Target, UPF0145 protein Memar_1285 from Methanoculleus marisnigri: MILTTTEEVPGYAVGEVLGVVSGNTVRAKNVGRDITAGLKSLVGGELEEYTAMLADARTEAYNRMANAARDLGADAVVNVRFATSQTMAAAAELLAYGTAVKLVPRK

Starting antibody Fv: VH: QVQLVQSGAEVKKPGASVKVSCKASGYTFTNYINHWVRQAPGQGLEWMGRISDNPSATKYAPRLQDRVTMTRDTSTSTVYMELSSLRSEDTAVYYCARDRYDEGFYWGQGTTVTVSS VL: DVVMTQSPLSLPVTLGQPASISCKSSQSFNPEFVLIDINWFQQRPGQSPRRLIYWWKYRDSGVPDRFSGSGSGTDFTLKISRVEAEDVGVYYCMQQDYISDTFGQGTRLEIK

This is the structural model for those sequences.
């Protein structure tokens, strides 16, 4: 399945719009506790464990969006976007969404 | 717990058809995929196709596409695989599997189909 | 048509030693631009298959942590850090795409 942030896929036209698809992951109040750093780490820049955790969360959201598109029989998800939000309990949601489509070869 | 229960063993003659059923119980899932996979005696796994609640997500293995049909009955949580124009090489154990992506992958117990002349 | 080629096809291993099974795809996968759905299955003698690994590297629930998946491009690997007696069986890789799905030939793991 093709996943792209663009509206179009080179060599193809959108034949059918199957719907908006999304995938998410939520990290509750535990998001920072295993990777909380002292003052030196905060001054010294980014924590490697924190970066890895966010990369894994992005992978989960992305793949769950793609799975929703697979359920619809999509050839591609176009206009892929990511969004984040935070709750009062230090919980964070990472959302991936896009438009599931069928593709038709141009010409 | 998700449990897949398949219909019983079948013996068929060449040229006949067979229809195997697979009933799911436990938690009801929407937007999921059911695979059919077969295994001839002493051989590896061969993917036959997949069906979902959305017909446009249904795909068949190219080798079998002219002989296999998969259908579903959502009211009973049952999927069916029908294989026509049976040959001796279709003798195998036929498995259904329910694909829940990152939440799990569940297999039925298998259905033995014997095609003998 | 994606072809998945496993090696070795037969893998005798001494109990408690590591094991490694290779799966090579005829087509390249890039995890950042295309969904990579490489799965690993175990089939113990006389049983239905069981999924061990999904999305090339994630363990299924209830799968022991001695099993791990890795890979990129065309090359994917299942590793068992310490083989136990219960690990005897046939291991299959499987690719899934939006056109069709394909199993490798299987690798028979035996205790020598």
């Amino acid at each position: 399945m093709i996943l792209t942030t663009t509206e179009e896929v080179p060599g193809y036209a959108v034949g059918e719009v199957l719907g908006v698809v999304s995938g998410n992951t939520v990290r509750a109040k535990n998001v920072g506790r295993d990777i909380t750093a002292g003052l030196k780490s905060l001054v010294g820049g980014e924590l490697e464990e924190y970066t890895a955790m966010l990369a894994d969360a992005r992978t989960e959201a992305y793949n769950r969006m793609a799975n929703a598109a697979r359920d619809l029989g999509a050839d591609a998800v176009v206009n892929v976007r990511f969004a984040t939000s935070q709750t009062m309990a230090a919980a964070a949601e990472l959302l991936a969404y896009g438009t599931a489509v069928k593709l038709v070869p141009r010409k | 717990q998700v449990q897949l229960v398949q219909s019983g063993a079948e013996v068929k003659k060449p040229g006949a058809s067979v229809k195997v059923s697979c009933k799911a119980s436990g938690y009801t899932f929407t937007n999921y995929i059911n695979h059919w996979v077969r295994q001839a005696p002493g051989q590896g796994l061969e993917w036959m196709g997949r069906i979902s609640d959305n017909p446009s997500a249904t795909k068949y293995a190219p080798r079998l596409q002219d002989r296999v049909t998969m259908t579903r009955d959502t009211s009973t949580s049952t999927v069916y695989m029908e294989l026509s124009s049976l040959r001796s090489e279709d003798t195998a154990v036929y498995y259904c599997a329910r694909d829940r992506y990152d939440e799990g992958f569940y297999w039925g117990q298998g259905t033995t189909v014997t095609v003998s002349s | 048509d994606v072809v998945m080629t496993q090696s070795p096809l037969s893998l005798p291993v001494t109990l408690g030693q590591p094991a490694s099974i290779s799966c090579k795809s005829s087509q390249s996968f890039n995890p950042e631009f295309v969904l990579i759905d490489i799965n690993w299955f175990q089939q113990r003698p006389g049983q239905s298959p069981r999924r061990l690994i999904y999305w090339w590297k994630y363990r299924d629930s209830g799968v022991p942590d001695r099993f791990s998946g890795s890979g990129s491009g065309t090359d994917f690997t299942l590793k068992i850090s310490r083989v136990e007696a219960e690990d005897v069986g046939v291991y299959y890789c499987m690719q899934q795409d939006y056109i069709s799905d394909t199993f490798g030939q299987g690798t028979r793991l035996e205790i020598k």

The site comprised a helical face running from D56 to L72, the adjoining G73, and strand residues including M1, I2, L3, L18, D75 and K102. Antibody residues are marked heavy or light and numbered sequentially along each chain; unmarked residues belong to the target. All structures and changes in binding came from computation, not measurement. Each candidate was built on the parent sequence, the best design at that point.

## Candidate 1

Heavy D102->Y and light D37->M replaced salt bridges to R64 and R70, and light W55->H replaced a ring lying against N63. Together they diminished predicted binding. No reliable pose emerged, possibly because two polar partners of an arginine-bearing helix were changed at once.

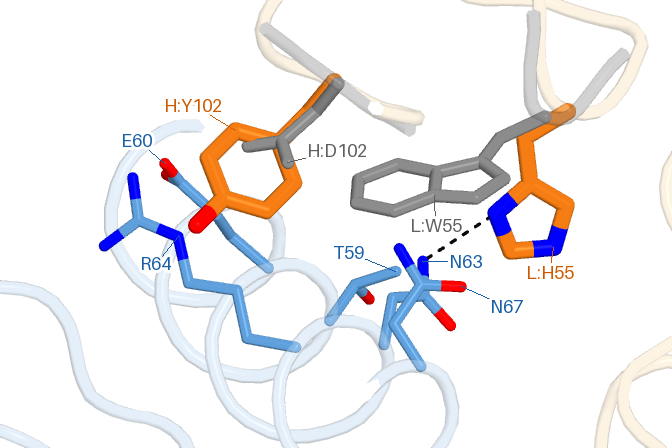
Light W55->H and heavy D102->Y near N63 and R64, with old side chains gray, new ones orange and target residues blue. Throughout, dashed lines are the polar contacts of just the one model drawn; a bond that most other predictions lack is treated as absent in the text.

## Candidate 2

Heavy A57->Y enlarged a residue touching D71, while light Y98->M removed a ring resting on M1 and D75. The predicted effect was unfavorable. The complex could not be modelled with confidence, leaving the cause unresolved.

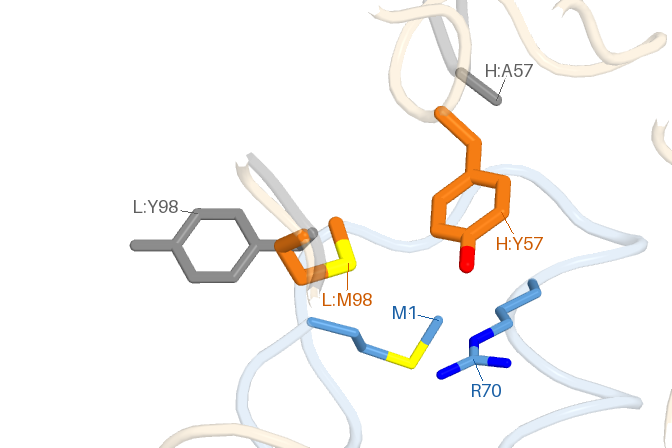
Heavy A57->Y and light Y98->M near M1 and R70, with the old binder overlaid on the new pose.

## Candidate 3

Light D37->M removed the R70 salt bridge, and light Y58->T replaced a tyrosine that hydrogen-bonded to D56 and touched T59. This variant was predicted to bind worse. Its placement was uncertain, but methionine offers little hydrogen bonding and threonine may have been too short to reach D56.

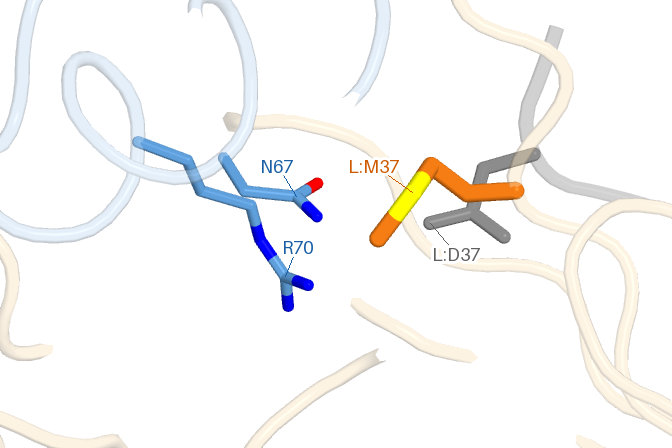
Light D37->M beside N67 and R70.

## Candidate 4

Light Y98->H exchanged the ring against M1 and D75. The result was improved predicted binding, and this became the parent sequence. Histidine kept both contacts; a smaller polar ring may have fitted better, although the contacts alone did not explain the gain.

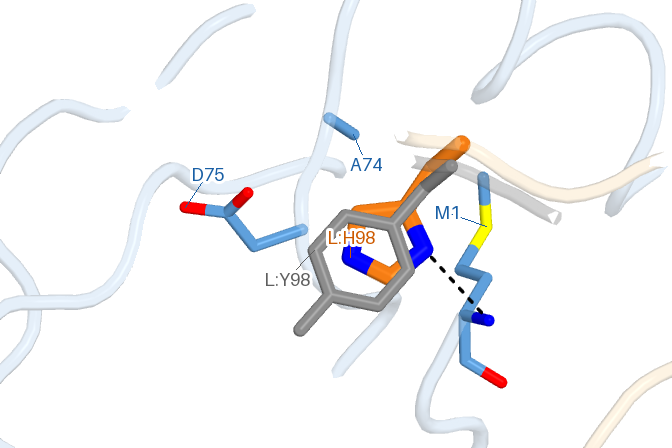
Light Y98->H beside M1 and D75.

## Candidate 5

Heavy N54->V, heavy Y101->G and light Y58->N altered residues touching L72, the N67/D71 pair and D56, respectively; heavy R100->M changed one with no stable contact. Computed affinity fell far below that of the parent sequence. Without a dependable pose, the loss could not be assigned to any one substitution.

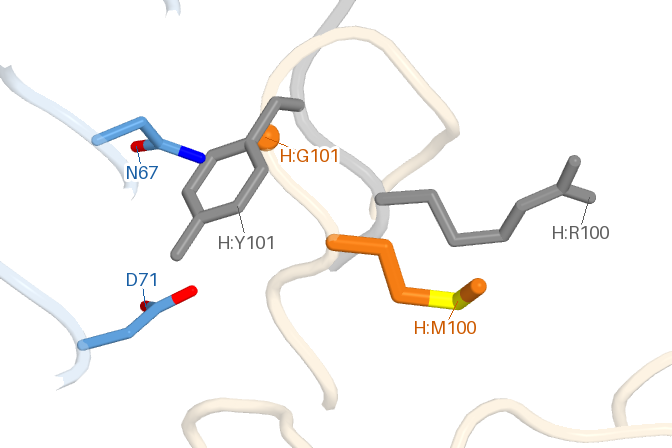
Heavy Y101->G and heavy R100->M near N67 and D71.

## Candidate 6

Heavy A57->I and heavy Y101->G changed two neighbors of D71, while heavy Y32->G and light S100->A changed residues lacking stable contacts. This sequence was predicted to bind more tightly, and all four substitutions were carried forward. Heavy I57 reached L18, G73 and K102, heavy G101 only grazed N67 and R70, and heavy I33 settled against R70 and D71. Added nonpolar packing plausibly helped, though no substitution was tested alone.

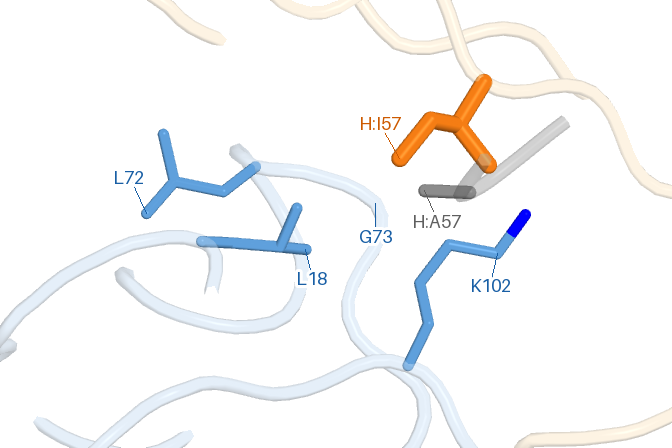
Heavy A57->I near L18, G73 and K102, with the old binder overlaid on the new pose.

## Candidate 7

Heavy N31->R replaced a residue against D71, and heavy S52->D one skimming D71, L72 and G73. Judged against the parent sequence, the pair greatly diminished predicted binding. No pose was convincing; repulsion between the new aspartate and D71 was one possible cause.

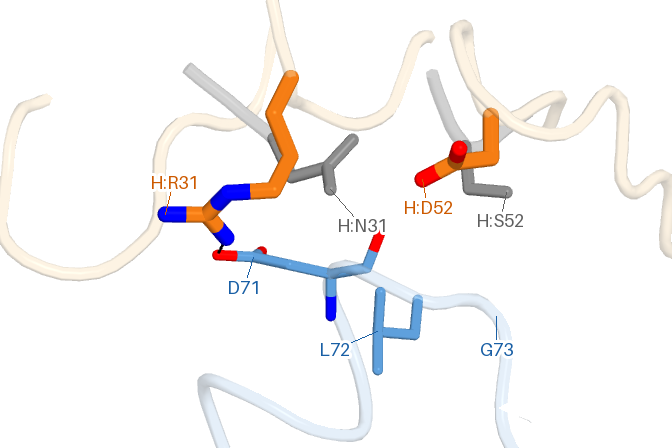
Heavy S52->D and heavy N31->R near D71, L72 and G73.

## Candidate 8

Heavy D102->E lengthened the acid paired with R64. Its predicted effect was essentially null, and it was not retained. Glutamate preserved the salt bridge, suggesting that charge mattered more than length here.

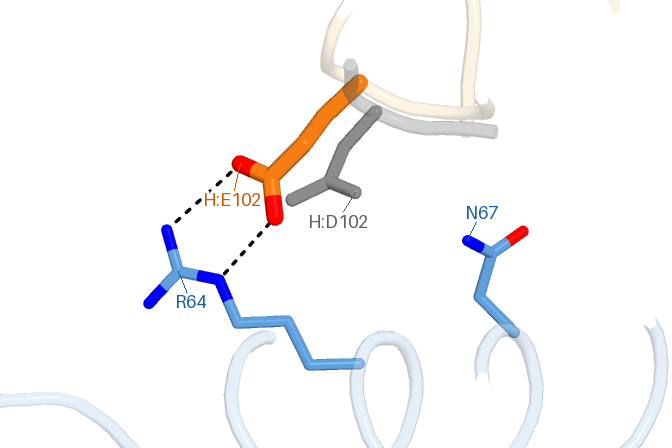
Heavy D102->E beside R64 and N67.

## Candidate 9

Light F33->I changed a residue whose backbone hydrogen-bonded to that of L3. The variant was expected to bind worse. That bond survived, but the salt bridge from light D37 to R70 and packing against N67 and E60 were lost. Branching close to the backbone may have shifted the light chain's fit.

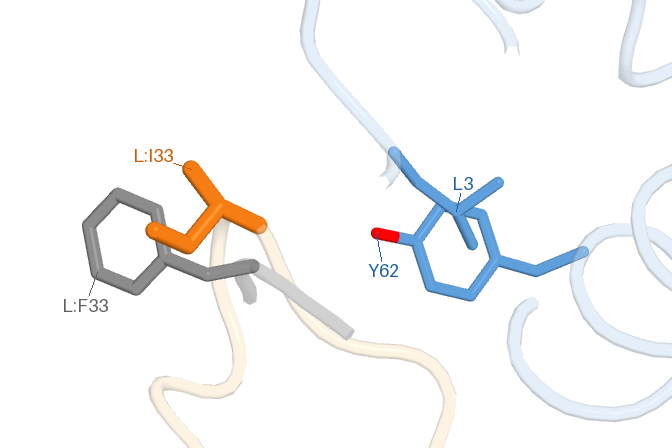
Light F33->I beside L3 and Y62.

## Candidate 10

Heavy R100->E reversed a charge near N67 and R70, and heavy D102->E lengthened the partner of R64. Light Y58->N replaced the ring at D56 and E60, and light Q96->L a hydrogen-bond partner of R70. The outcome was much poorer predicted binding, with no reliable pose. Heavy D102->E had been neutral alone, which pointed toward the other substitutions or their combination.

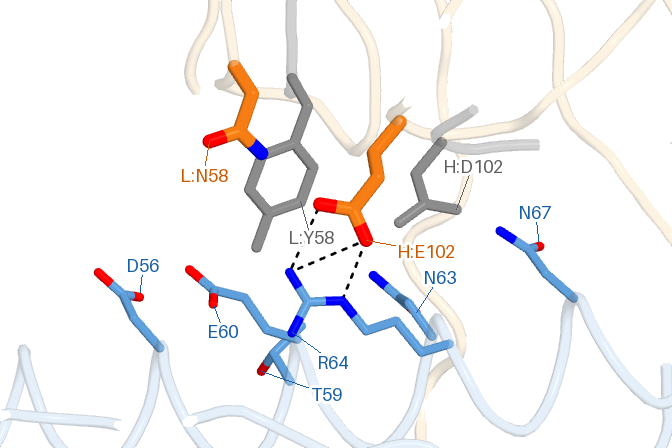
Light Y58->N and heavy D102->E near D56, E60 and R64.

## Candidate 11

Heavy G32->H, heavy I33->Y and heavy R100->Q changed residues around N67, R70 and D71. Light H98->S removed a ring that touched I2 and D75 and hydrogen-bonded to Y12. Predicted affinity decreased sharply. The binder could not be placed confidently; crowding at the helix and loss of the ring were both plausible causes.

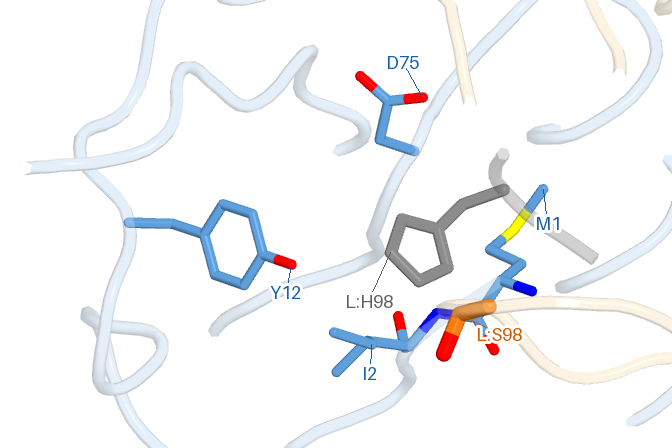
Light H98->S near M1, I2, Y12 and D75.

## Candidate 12

Heavy D99->E and light Q96->L changed a salt-bridge partner and a hydrogen-bond partner of R70, and light F33->Y changed the residue paired with L3. The sequence bound about as tightly in the model and was not retained. The salt bridge and backbone pairing persisted, and leucine lay against R70, perhaps offsetting the lost hydrogen bond.

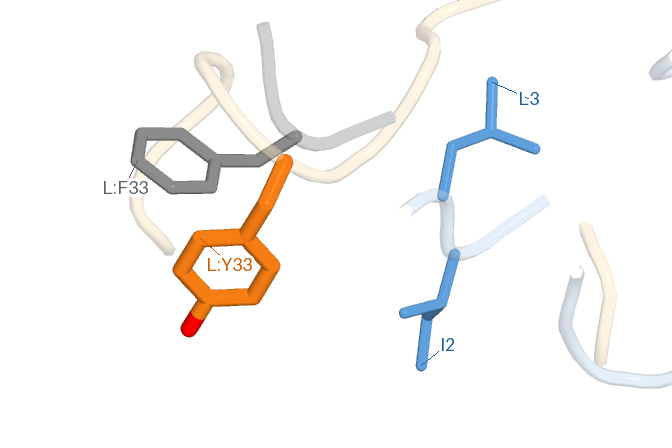
Light F33->Y beside I2 and L3.

## Candidate 13

Light F33->L removed the ring from the backbone partner of L3. It conferred no clear change in predicted binding, and the parent sequence stood. Leucine only brushed L3 and Y62, suggesting that neither the ring nor that backbone bond was essential. Unlike isoleucine, it branches farther from the backbone.

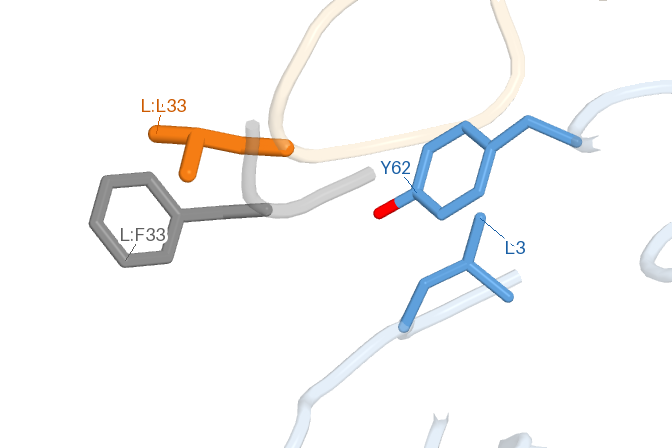
Light F33->L beside L3 and Y62.

## Candidate 14

Heavy G32->R enlarged a residue grazing D71, and heavy I33->Y one resting on R70 and D71. The computed effect was unfavorable. Arginine formed a salt bridge with D71 but approached the like-charged R70, while tyrosine hydrogen-bonded to the R70 backbone. Heavy I57 lost L18, G73 and K102, so the added bulk may have displaced more useful packing.

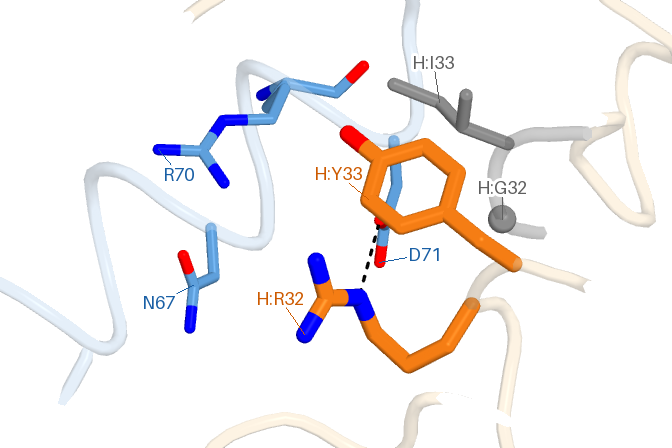
Heavy G32->R and heavy I33->Y near N67, R70 and D71.

## Candidate 15

Heavy D53->N neutralized an acid close to D71, and light D37->Q neutralized one bridged to R70. This variant was predicted to bind better and became the parent sequence. Light Q37 hydrogen-bonded to N63 and N67, while heavy N53 stayed near D71. The new bonds, reduced repulsion from D71, or both could have accounted for the gain.

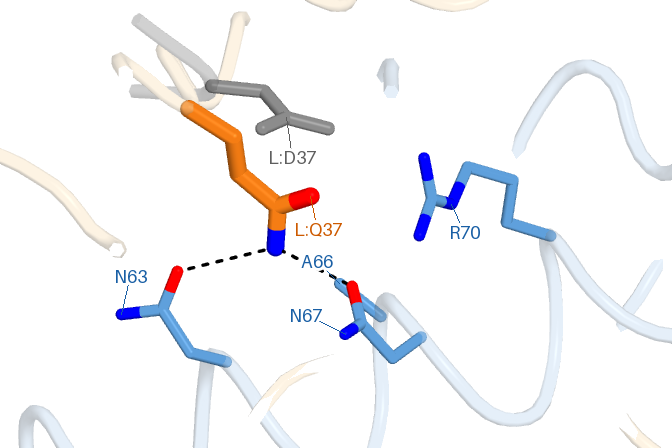
Light D37->Q near N63, N67 and R70.

## Candidate 16

Heavy K59->Y replaced a salt bridge to D75, and light Q96->E charged a residue now only skimming R70. Predicted binding was probably poorer, and neither was kept. Tyrosine hydrogen-bonded to D75, K102 and the G73 backbone, and glutamate bridged to R70. These additions may not have repaid the loss of the D75 charge pair.

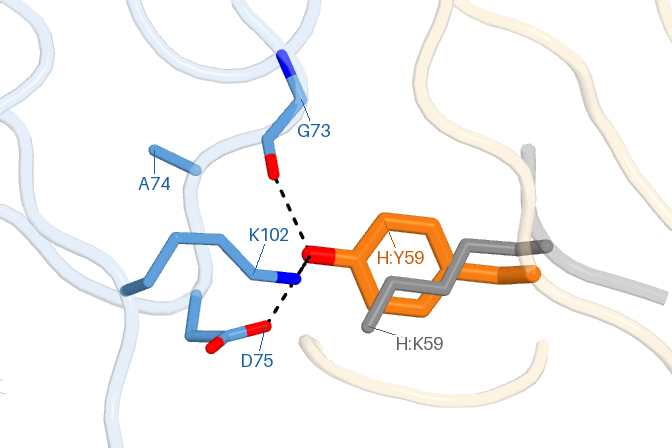
Heavy K59->Y near G73, D75 and K102.

## Candidate 17

Heavy I33->V trimmed a residue against R70 and D71, heavy D99->E lengthened an acid bridged to R70, and light F33->Y added a hydroxyl to the partner of L3. Predicted affinity increased, and all three were kept. Valine still touched R70, glutamate held the bridge, and tyrosine added packing against I2. The last two had appeared in a neutral combination with light Q96->L, so the valine or the retained light Q96 may have mattered, though the parent sequence also differed.

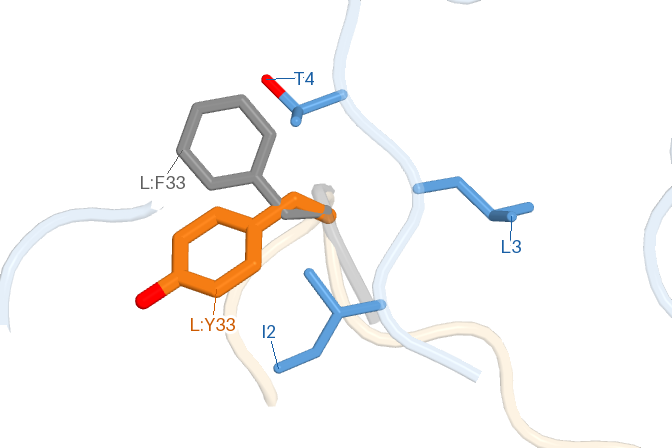
Light F33->Y beside I2, L3 and T4.

## Resulting design

The best design overall was candidate 17: VH: QVQLVQSGAEVKKPGASVKVSCKASGYTFTNGVNHWVRQAPGQGLEWMGRISNNPSITKYAPRLQDRVTMTRDTSTSTVYMELSSLRSEDTAVYYCARERGDEGFYWGQGTTVTVSS VL: DVVMTQSPLSLPVTLGQPASISCKSSQSFNPEYVLIQINWFQQRPGQSPRRLIYWWKYRDSGVPDRFSGSGSGTDFTLKISRVEAEDVGVYYCMQQDHIADTFGQGTRLEIK

It carried heavy Y32->G, I33->V, D53->N, A57->I, D99->E and Y101->G, together with light F33->Y, D37->Q, Y98->H and S100->A. It was predicted to bind far better than the starting Fv, with moderate confidence in the modelled interface.

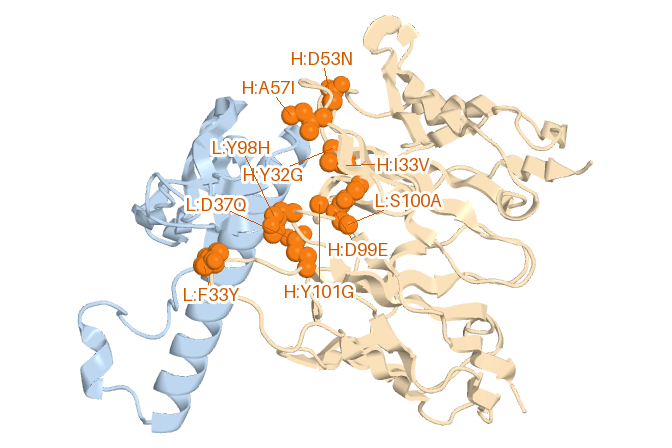
The final complex, with the target pale blue, the binder pale orange and substituted side chains as orange spheres.

## What the predictions favored

Along the helix, the predictions favored acids facing the arginines: heavy E99 and light D101 at R70, and aspartate or glutamate at heavy 102 for R64. An amide at light 37 suited N63 and N67, while light W55 covered N63 and R64 and light Y58 engaged D56 and E60. Beside the helix, the preferred design placed nonpolar heavy I57 against L18, positive heavy K59 at D75, and the compact ring of light H98 against M1, I2 and D75. Light Y33 and light L35 paired with the backbone of the target's first strand.

The clearest substitution to avoid was isoleucine at light 33, which was unfavorable alone. Bulky residues at both heavy 32 and 33, methionine at light 37, short replacements for light Y58 and an added acid near D71 were also disfavored, though only tested in combinations. Extra hydrogen bonds and salt bridges did not reliably improve predicted binding when existing contacts were lost in exchange.